A minibinder against a carboxymuconolactone decarboxylase family protein

The surface we are looking at belongs to a carboxymuconolactone decarboxylase family protein from a Chloroflexota bacterium. It is mostly helical, and takes in a short loop and an alanine-rich stretch early in the chain, a middle helix bearing two arginines, and an acidic C-terminal end. A 68-residue minibinder was modelled across it. Plausible as they may be, all the structures and binding effects here were computed, and none was measured.

The target: MFIVTDYHNSDRYQQGVELMESISMNPAGMDAIAAANGEVGPDVARMLAEFCFGDVWTHGPLDLRTKRVITLATISALGRERQLRGHIAGALAQGFTREEVQSIFIHQFAYGGFPMGLSGLQVAQEVFAELDAQDAE

The starting binder: RKTLAEILELSDPDEIQREAFSLLIYLQRQLAENGNDPELKEESRDAFAALQKRLSPDEFHDFVSMFV

Modelled complex:
């Protein structure tokens, strides 16, 4: 168990935590990232919470749903499949339909090419299968 | 869906990670539906802490990258 008290005490950190919760992301992941990255881990977690979620995600005028669409498209295009898996799950928990998620990757056929869009669709199918397995219980 | 205890008993790191991902996205859905229930938050932290001990450092790093 990793105890990091100093980075949790800033108002900016808590604003980032609140943003993550509002887009159905689990803030426990930030503590896990801190634990996974040795001595720089607390700084990485602080930067994720304060800058990525607190500053970038809150920058208007685009709403959070639109920012999720941009995030999915960007990380898919960059081939960040680990992060894509997590963000697809988060989008569905946030209230996106499966068809809406798929439409993002289909749109990329026109601008990023078929192989890139098909890769996004494949990751989405893996997440859907995981959720179907949970619902079957 | 396996409990955390059942996941930790598995021997294949890929299977551990797949089942752990399933557990954590389930908890994420439950948090979204239940307004940041403190017990669900603690369960999520416990799962990551247990996985940190169970997985190699490289495996744990790869696993947690899915949640940012």
């Amino acid at each position: 168990m990793f105890i990091v008290t100093d980075y949790h005490n800033s108002d900016r950190y808590q604003q980032g935590v609140e943003l993550m919760e509002s887009i159905s992301m689990n803030p426990a992941g930030m503590d896990a990232i801190a634990a996974a990255n040795g001595e720089v881990g607390p700084d990485v977690a602080r930067m994720l919470a304060e800058f990525c979620f607190g500053d970038v995600w809150t920058h208007g005028p685009l709403d959070l749903r639109t920012k999720r669409v941009i995030t999915l498209a960007t990380i898919s295009a960059l081939g960040r499949e680990r992060q894509l898996r997590g963000h697809i799950a988060g989008a569905l928990a946030q209230g996106f339909t499966r068809e809406e998620v798929q439409s993002i990757f289909i749109h990329q056929f026109a601008y990023g090419g078929f192989p890139m869009g098909l890769s996004g669709l494949q990751v989405a199918q893996e997440v859907f299968a995981e959720l179907d397995a949970q619902d079957a219980e | 869906r396996k409990t955390l205890a059942e996941i930790l008993e598995l021997s294949d790191p890929d299977e551990i990670q797949r089942e752990a991902f399933s557990l954590l996205i389930y908890l994420q859905r439950q948090l979204a539906e239940n307004g940041n229930d403190p017990e669900l938050k603690e369960e999520s932290r416990d799962a990551f802490a247990a996985l940190q001990k169970r997985l190699s450092p490289d495996e744990f790093h790869d696993f947690v990258s899915m949640f940012v």

At the outset, the binder's second helix reached the acidic end, with S22 hydrogen bonding to target E130 and Q134, and R29 pairing with target D135. Its third helix lay by target N26 and A28, and its fourth covered target A32, I33 and A36 and extended to R82. Each step altered the running best, and its substitutions were carried forward only if the prediction improved.

1. When we put R29Y and N36G into the binder, predicted affinity for the target fell. R29 had made a hydrogen bond to target Q134 and a salt bridge to D135. Tyrosine gave up both, though it stayed against target L131 and reached A93. In the binder's loop, glycine lost the contact N36 had with target E21. Either loss could have mattered.

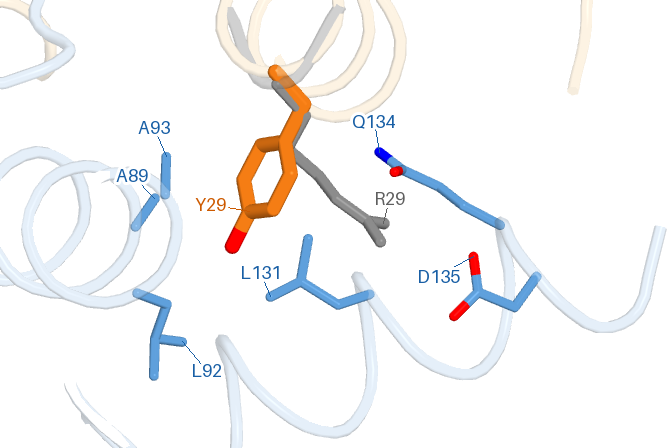
R29Y near target A93, L131, Q134 and D135, with the old side chain gray, the new one orange and target residues blue. Here and below, any dashes link polar atoms that lie close in one sampled model; the discussion ignores those that don't recur across predictions.

2. In comparison to the running best, the binder carrying D14E, N36H and V64A showed essentially no change in predicted affinity. Position 14 had no stable contact either way. H36 stayed against target E21 and added a hydrogen bond to its backbone. On the fourth helix, A64 touched target A32 and I33 just as valine had, suggesting that a small side chain was enough there.

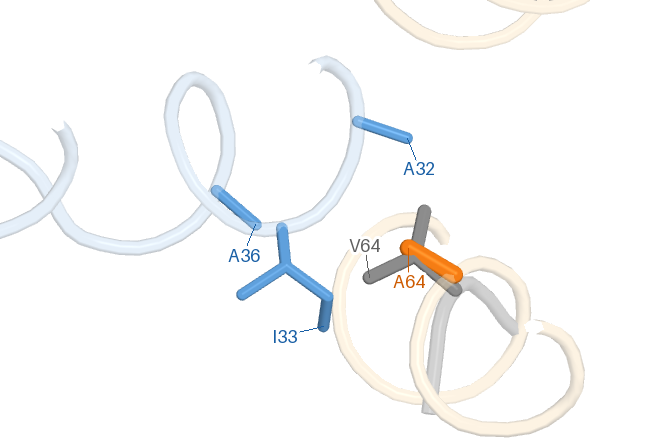
V64A beside target A32, I33 and A36.

3. For S22D with R29K, the computed call was worse. Aspartate lost the serine's hydrogen bonds to target E130 and Q134 and placed a negative charge near E130, probably a repulsive arrangement. Lysine preserved the positive charge at binder position 29 but held none of arginine's contacts. Notice that keeping a charge did not guarantee keeping a salt bridge.

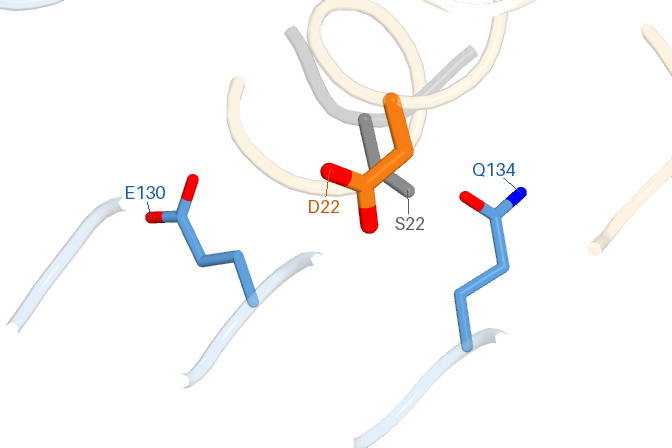
S22D beside target E130 and Q134.

4. We evaluated Q28Y with V64H. This binder was predicted to bind far more weakly than the running best. Q28 had rested on target S24, and V64 on target A32 and I33. The variant could not be placed reliably, so there were no new contacts to interpret. Crowding by the rings is one possibility, but only a guess.

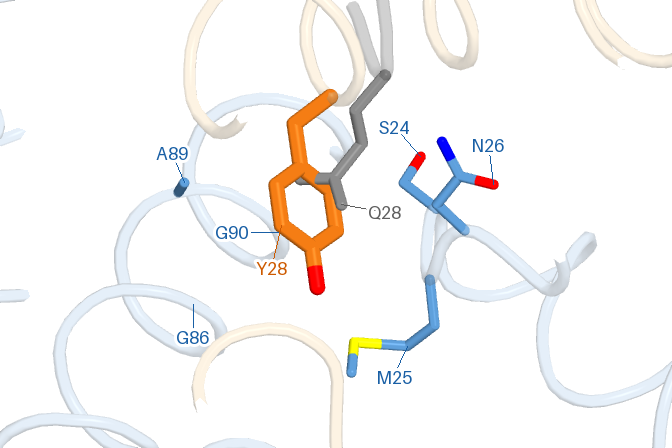
Q28Y with target S24, M25, N26, G86, A89 and G90.

5. With S44T, D62Q and S65H in the binder, modelled affinity dropped. On the third helix, T44 exchanged serine's hydrogen bond to target N26 for contact with A28. Q62 still lay against target R82 but, being neutral, could not form the salt bridge. H65 also settled against that arginine, apparently without making up for the lost polar interactions.

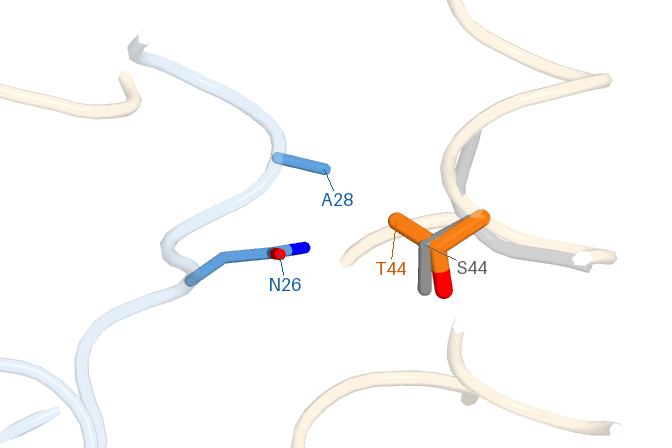
S44T next to target N26 and A28.

6. Compared with the running best, the binder carrying Y26L and M66I showed a loss of predicted affinity. L26 met target Q134, which tyrosine had only grazed, and I66 kept methionine's contact with target R82. Neither explains the result. Elsewhere, binder F21 and I25 gained contact with target V127, but hydrogen bonds from binder R1 to target E137 and binder S22 to target Q134 were lost, perhaps at greater cost.

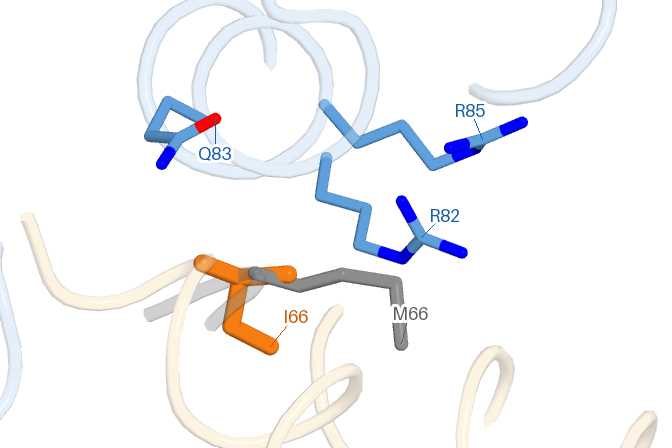
M66I near target R82, Q83 and R85.

7. For A32W with V68H, the prediction came out worse. Where alanine had hardly reached the target, tryptophan covered target S22, S24, A93 and Q94 and hydrogen bonded to the A93 backbone. At the binder's tip, H68 remained against target I33 and L48 but lost the backbone hydrogen bond to H87. A polar ring may have suited that greasy spot poorly, though the tryptophan could also have been responsible.

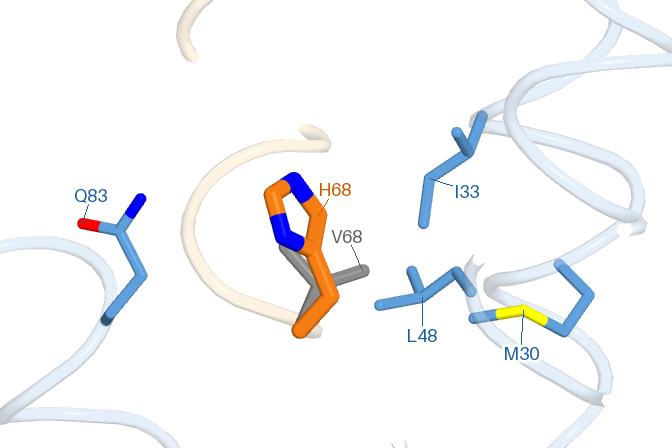
V68H among target M30, I33, L48 and Q83.

8. We evaluated Q28E with M66Q, and this binder was expected to bind about as strongly as the running best. E28 extended its contact from target S24 to M25 and N26, hydrogen bonding to the N26 backbone. Q66 stayed on target R82 and added a hydrogen bond to R85. Polar groups must shed water to pair up, which may be why these extra bonds brought no net gain.

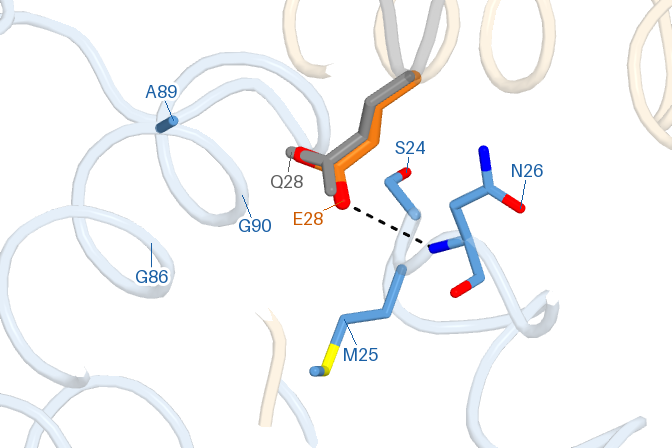
Q28E with target S24, M25, N26 and A89.

9. When Q28F, H61Y and D62W went into the binder, computed affinity declined. The original residues had supplied, respectively, contact with target S24, a hydrogen bond to target N37 and the salt bridge to target R82. No trustworthy arrangement of the complex emerged with the three aromatics, so contacts cannot tell us which did the harm.

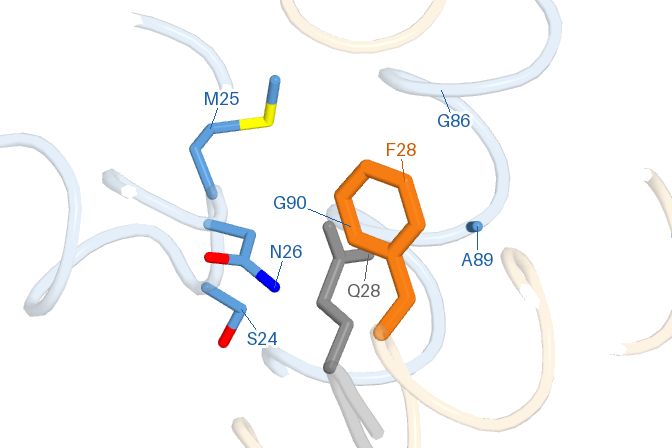
Q28F with target S24, M25, N26, G86, A89 and G90.

10. Set against the running best, the binder with L4I and N36D showed no real change in expected affinity. Position 4, on the first helix, had no lasting contact with the target before or after. D36 lost touch with target E21, as one might expect of two acids, so asparagine's contact there seems to have been worth little.

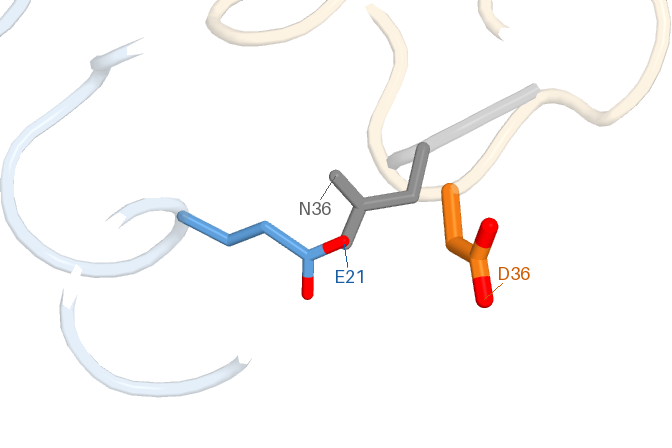
N36D and target E21.

11. For N36Y with V64A, the computed call was better. Tyrosine kept the contact with target E21, reached P27 and hydrogen bonded to the M25 backbone. A64 retained target A32 and I33. Aromatic rings often sit well against proline, and V64A had been part of a neutral result in step 2, so the tyrosine was the likelier contributor, though it was not tested alone. Both substitutions entered the new running best.

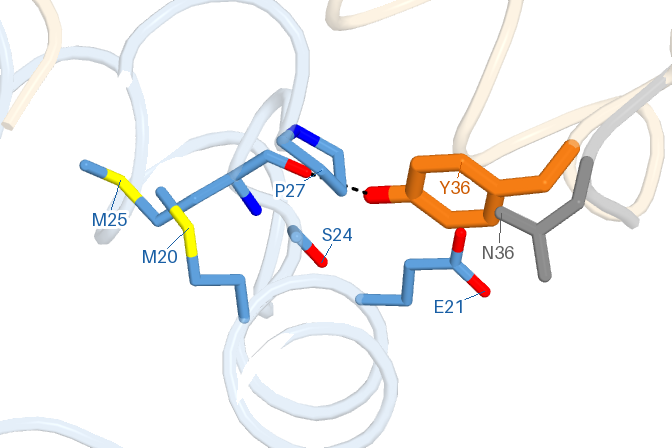
N36Y beside target E21, M25 and P27.

12. We evaluated R18Q, I25V and D62N. Predicted binding was about as strong as that of the running best. Position 18 only brushed target E130 in either form, while the shorter V25 kept target A89 and let go of L131. N62 replaced the salt bridge to target R82 with a hydrogen bond, suggesting that a neutral polar partner could serve there.

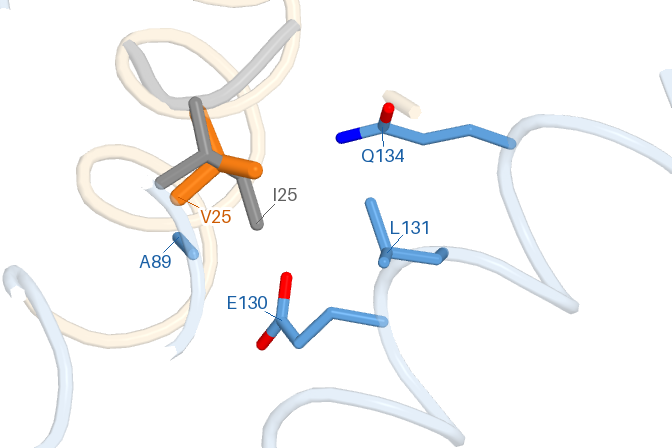
I25V near target A89, E130, L131 and Q134.

13. When we introduced S44D and D62H, predicted affinity fell sharply. These substitutions replaced the binder's hydrogen-bonding partner for target N26 and its salt-bridge partner for target R82. Disturbing both at once may have been too much, but the modelled complex was too uncertain to show what the new side chains did.

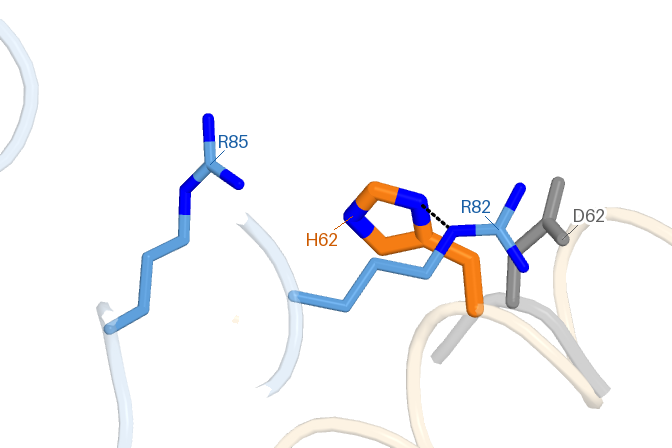
D62H with target R82 and R85.

14. Relative to the running best, the binder carrying R29Y and A64T showed about the same modelled affinity. Y29 again gave up the bonds to target Q134 and D135, this time lying against L92, A93 and L131. T64 kept target A32 and I33. Nonpolar contact may have compensated for the arginine's bonds here, a reason for caution in blaming step 1 on R29Y alone.

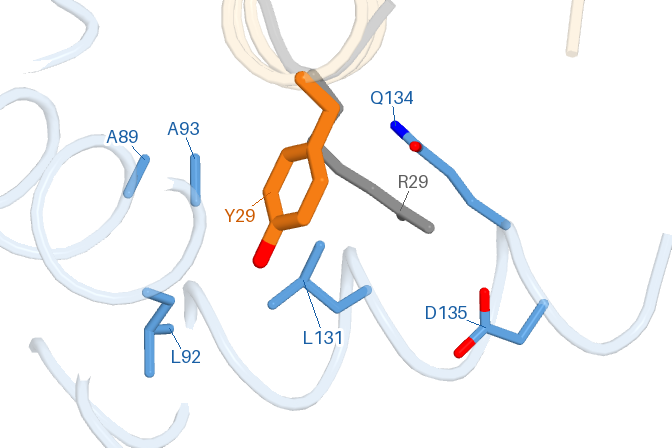
R29Y with target L92, A93, L131, Q134 and D135.

15. For E15D, Y26R and Q28M, the prediction was better. Position 15 made no stable contact either way. Y26 had merely skimmed target Q134, whereas R26 lay against it and formed a salt bridge with E137. M28 gave up a hydrogen bond to the target S24 backbone but stayed beside that residue and reached A89 and G90. Both a positive charge by the acidic end and a flexible nonpolar chain among small residues could have helped. All three substitutions were carried forward.

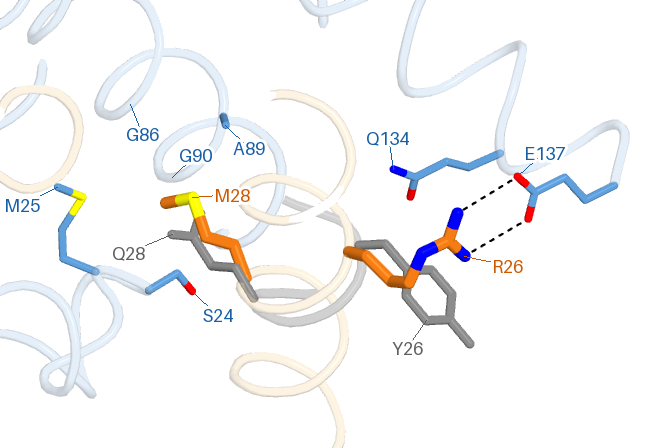
Q28M and Y26R with target S24, A89, G90, Q134 and E137.

16. We evaluated Y36K, S44Q and R45N, and this binder was predicted to bind more weakly than the running best. K36 gained a salt bridge to target E21 but surrendered tyrosine's contacts with V17, P27 and the A28 backbone. Q44 lost the hydrogen bond to target N26, and N45 lost arginine's hydrogen bond to target H8 and salt bridge to D31. The new charge pair apparently could not cover those losses.

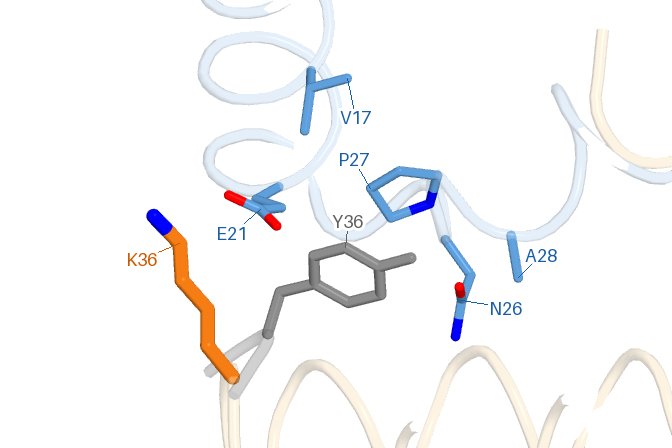
Y36K near target V17, E21, P27 and A28.

17. Putting R29I, R45I and Q52Y into the binder lowered its computed affinity. I29 kept target L131 but lost Q134 and D135. I45 touched target F2, A28 and D31 in place of arginine's bonds to H8 and D31, while Y52 settled against target M1, F2 and A35. On this acidic surface, the added nonpolar contact seemed a poor exchange for the salt bridges.

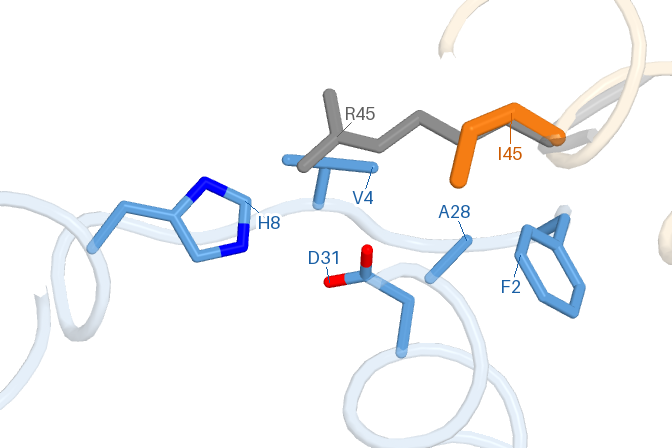
R45I among target F2, H8, A28 and D31.

18. In comparison to the running best, the binder carrying L8I and H61R showed a gain in predicted affinity. Position 8, on the first helix, had no persistent target contact in either form. R61 stayed against target A36 and lost histidine's hydrogen bond to N37. These contacts do not explain the gain, although longer-range attraction to an acidic target is conceivable. Both substitutions were kept.

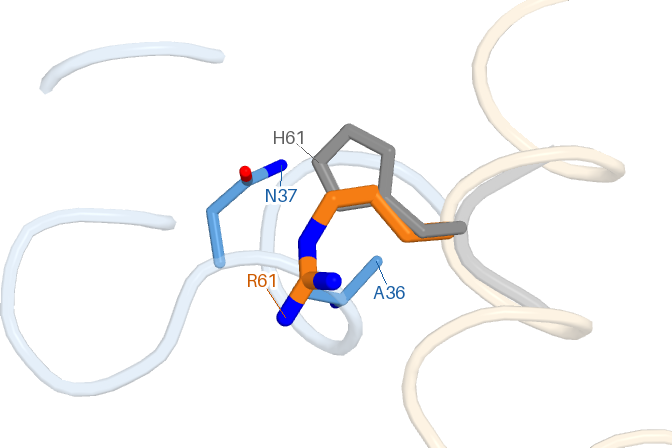
H61R beside target A36 and N37.

The binder from step 18 was the best overall, and was predicted to be far better than the start. It carried L8I, E15D, Y26R, Q28M, N36Y, H61R and V64A.

Its sequence: RKTLAEIIELSDPDDIQREAFSLLIRLMRQLAENGYDPELKEESRDAFAALQKRLSPDEFRDFASMFV

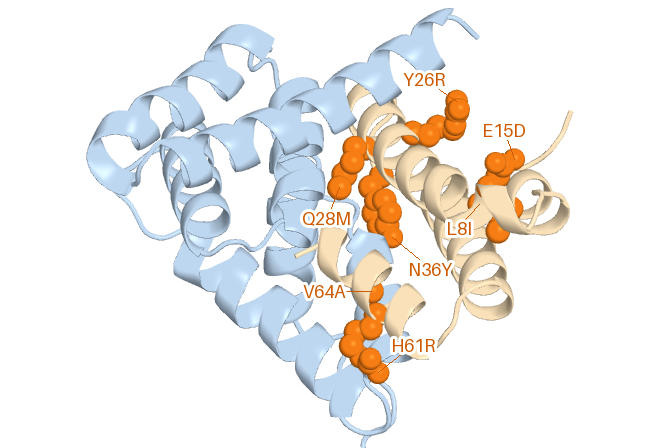
The whole final complex, with the target pale blue, the binder pale orange and side chains that differ from the start as orange spheres.

So what did this target want from a binder? Substitutions always came in groups, so each preference is an inference. Along the binder's second helix, the predictions favored hydrogen bond donors and positive charges facing the acidic end: S22 for target E130 and Q134, R26 for E137, and R29 for D135, though tyrosine at 29 was tolerated once. Beside them, binder F21, I25 and M28 supplied nonpolar contact, with target V127, L131 and A89 respectively.

In the binder's loop and third helix, the predictions favored an aromatic Y36 against target P27, a small S44 bonding to target N26, and R45 paired with target D31. On the fourth helix and tail, they favored a compact residue at 64 against target A32 and I33, aspartate or asparagine at 62 for target R82, and valine at 68 by target I33 and L48. Arginine at 61 accompanied a gain for reasons that remained unclear.

The predictions went against designs that put an acid at binder position 22, replaced S44, placed rings at 28, 62, 64 or 68, or traded both R29 and R45 for isoleucine. Extra contact often brought no predicted benefit, and the favored design added to the interface while keeping the polar links made by binder S22, R29, S44 and D62.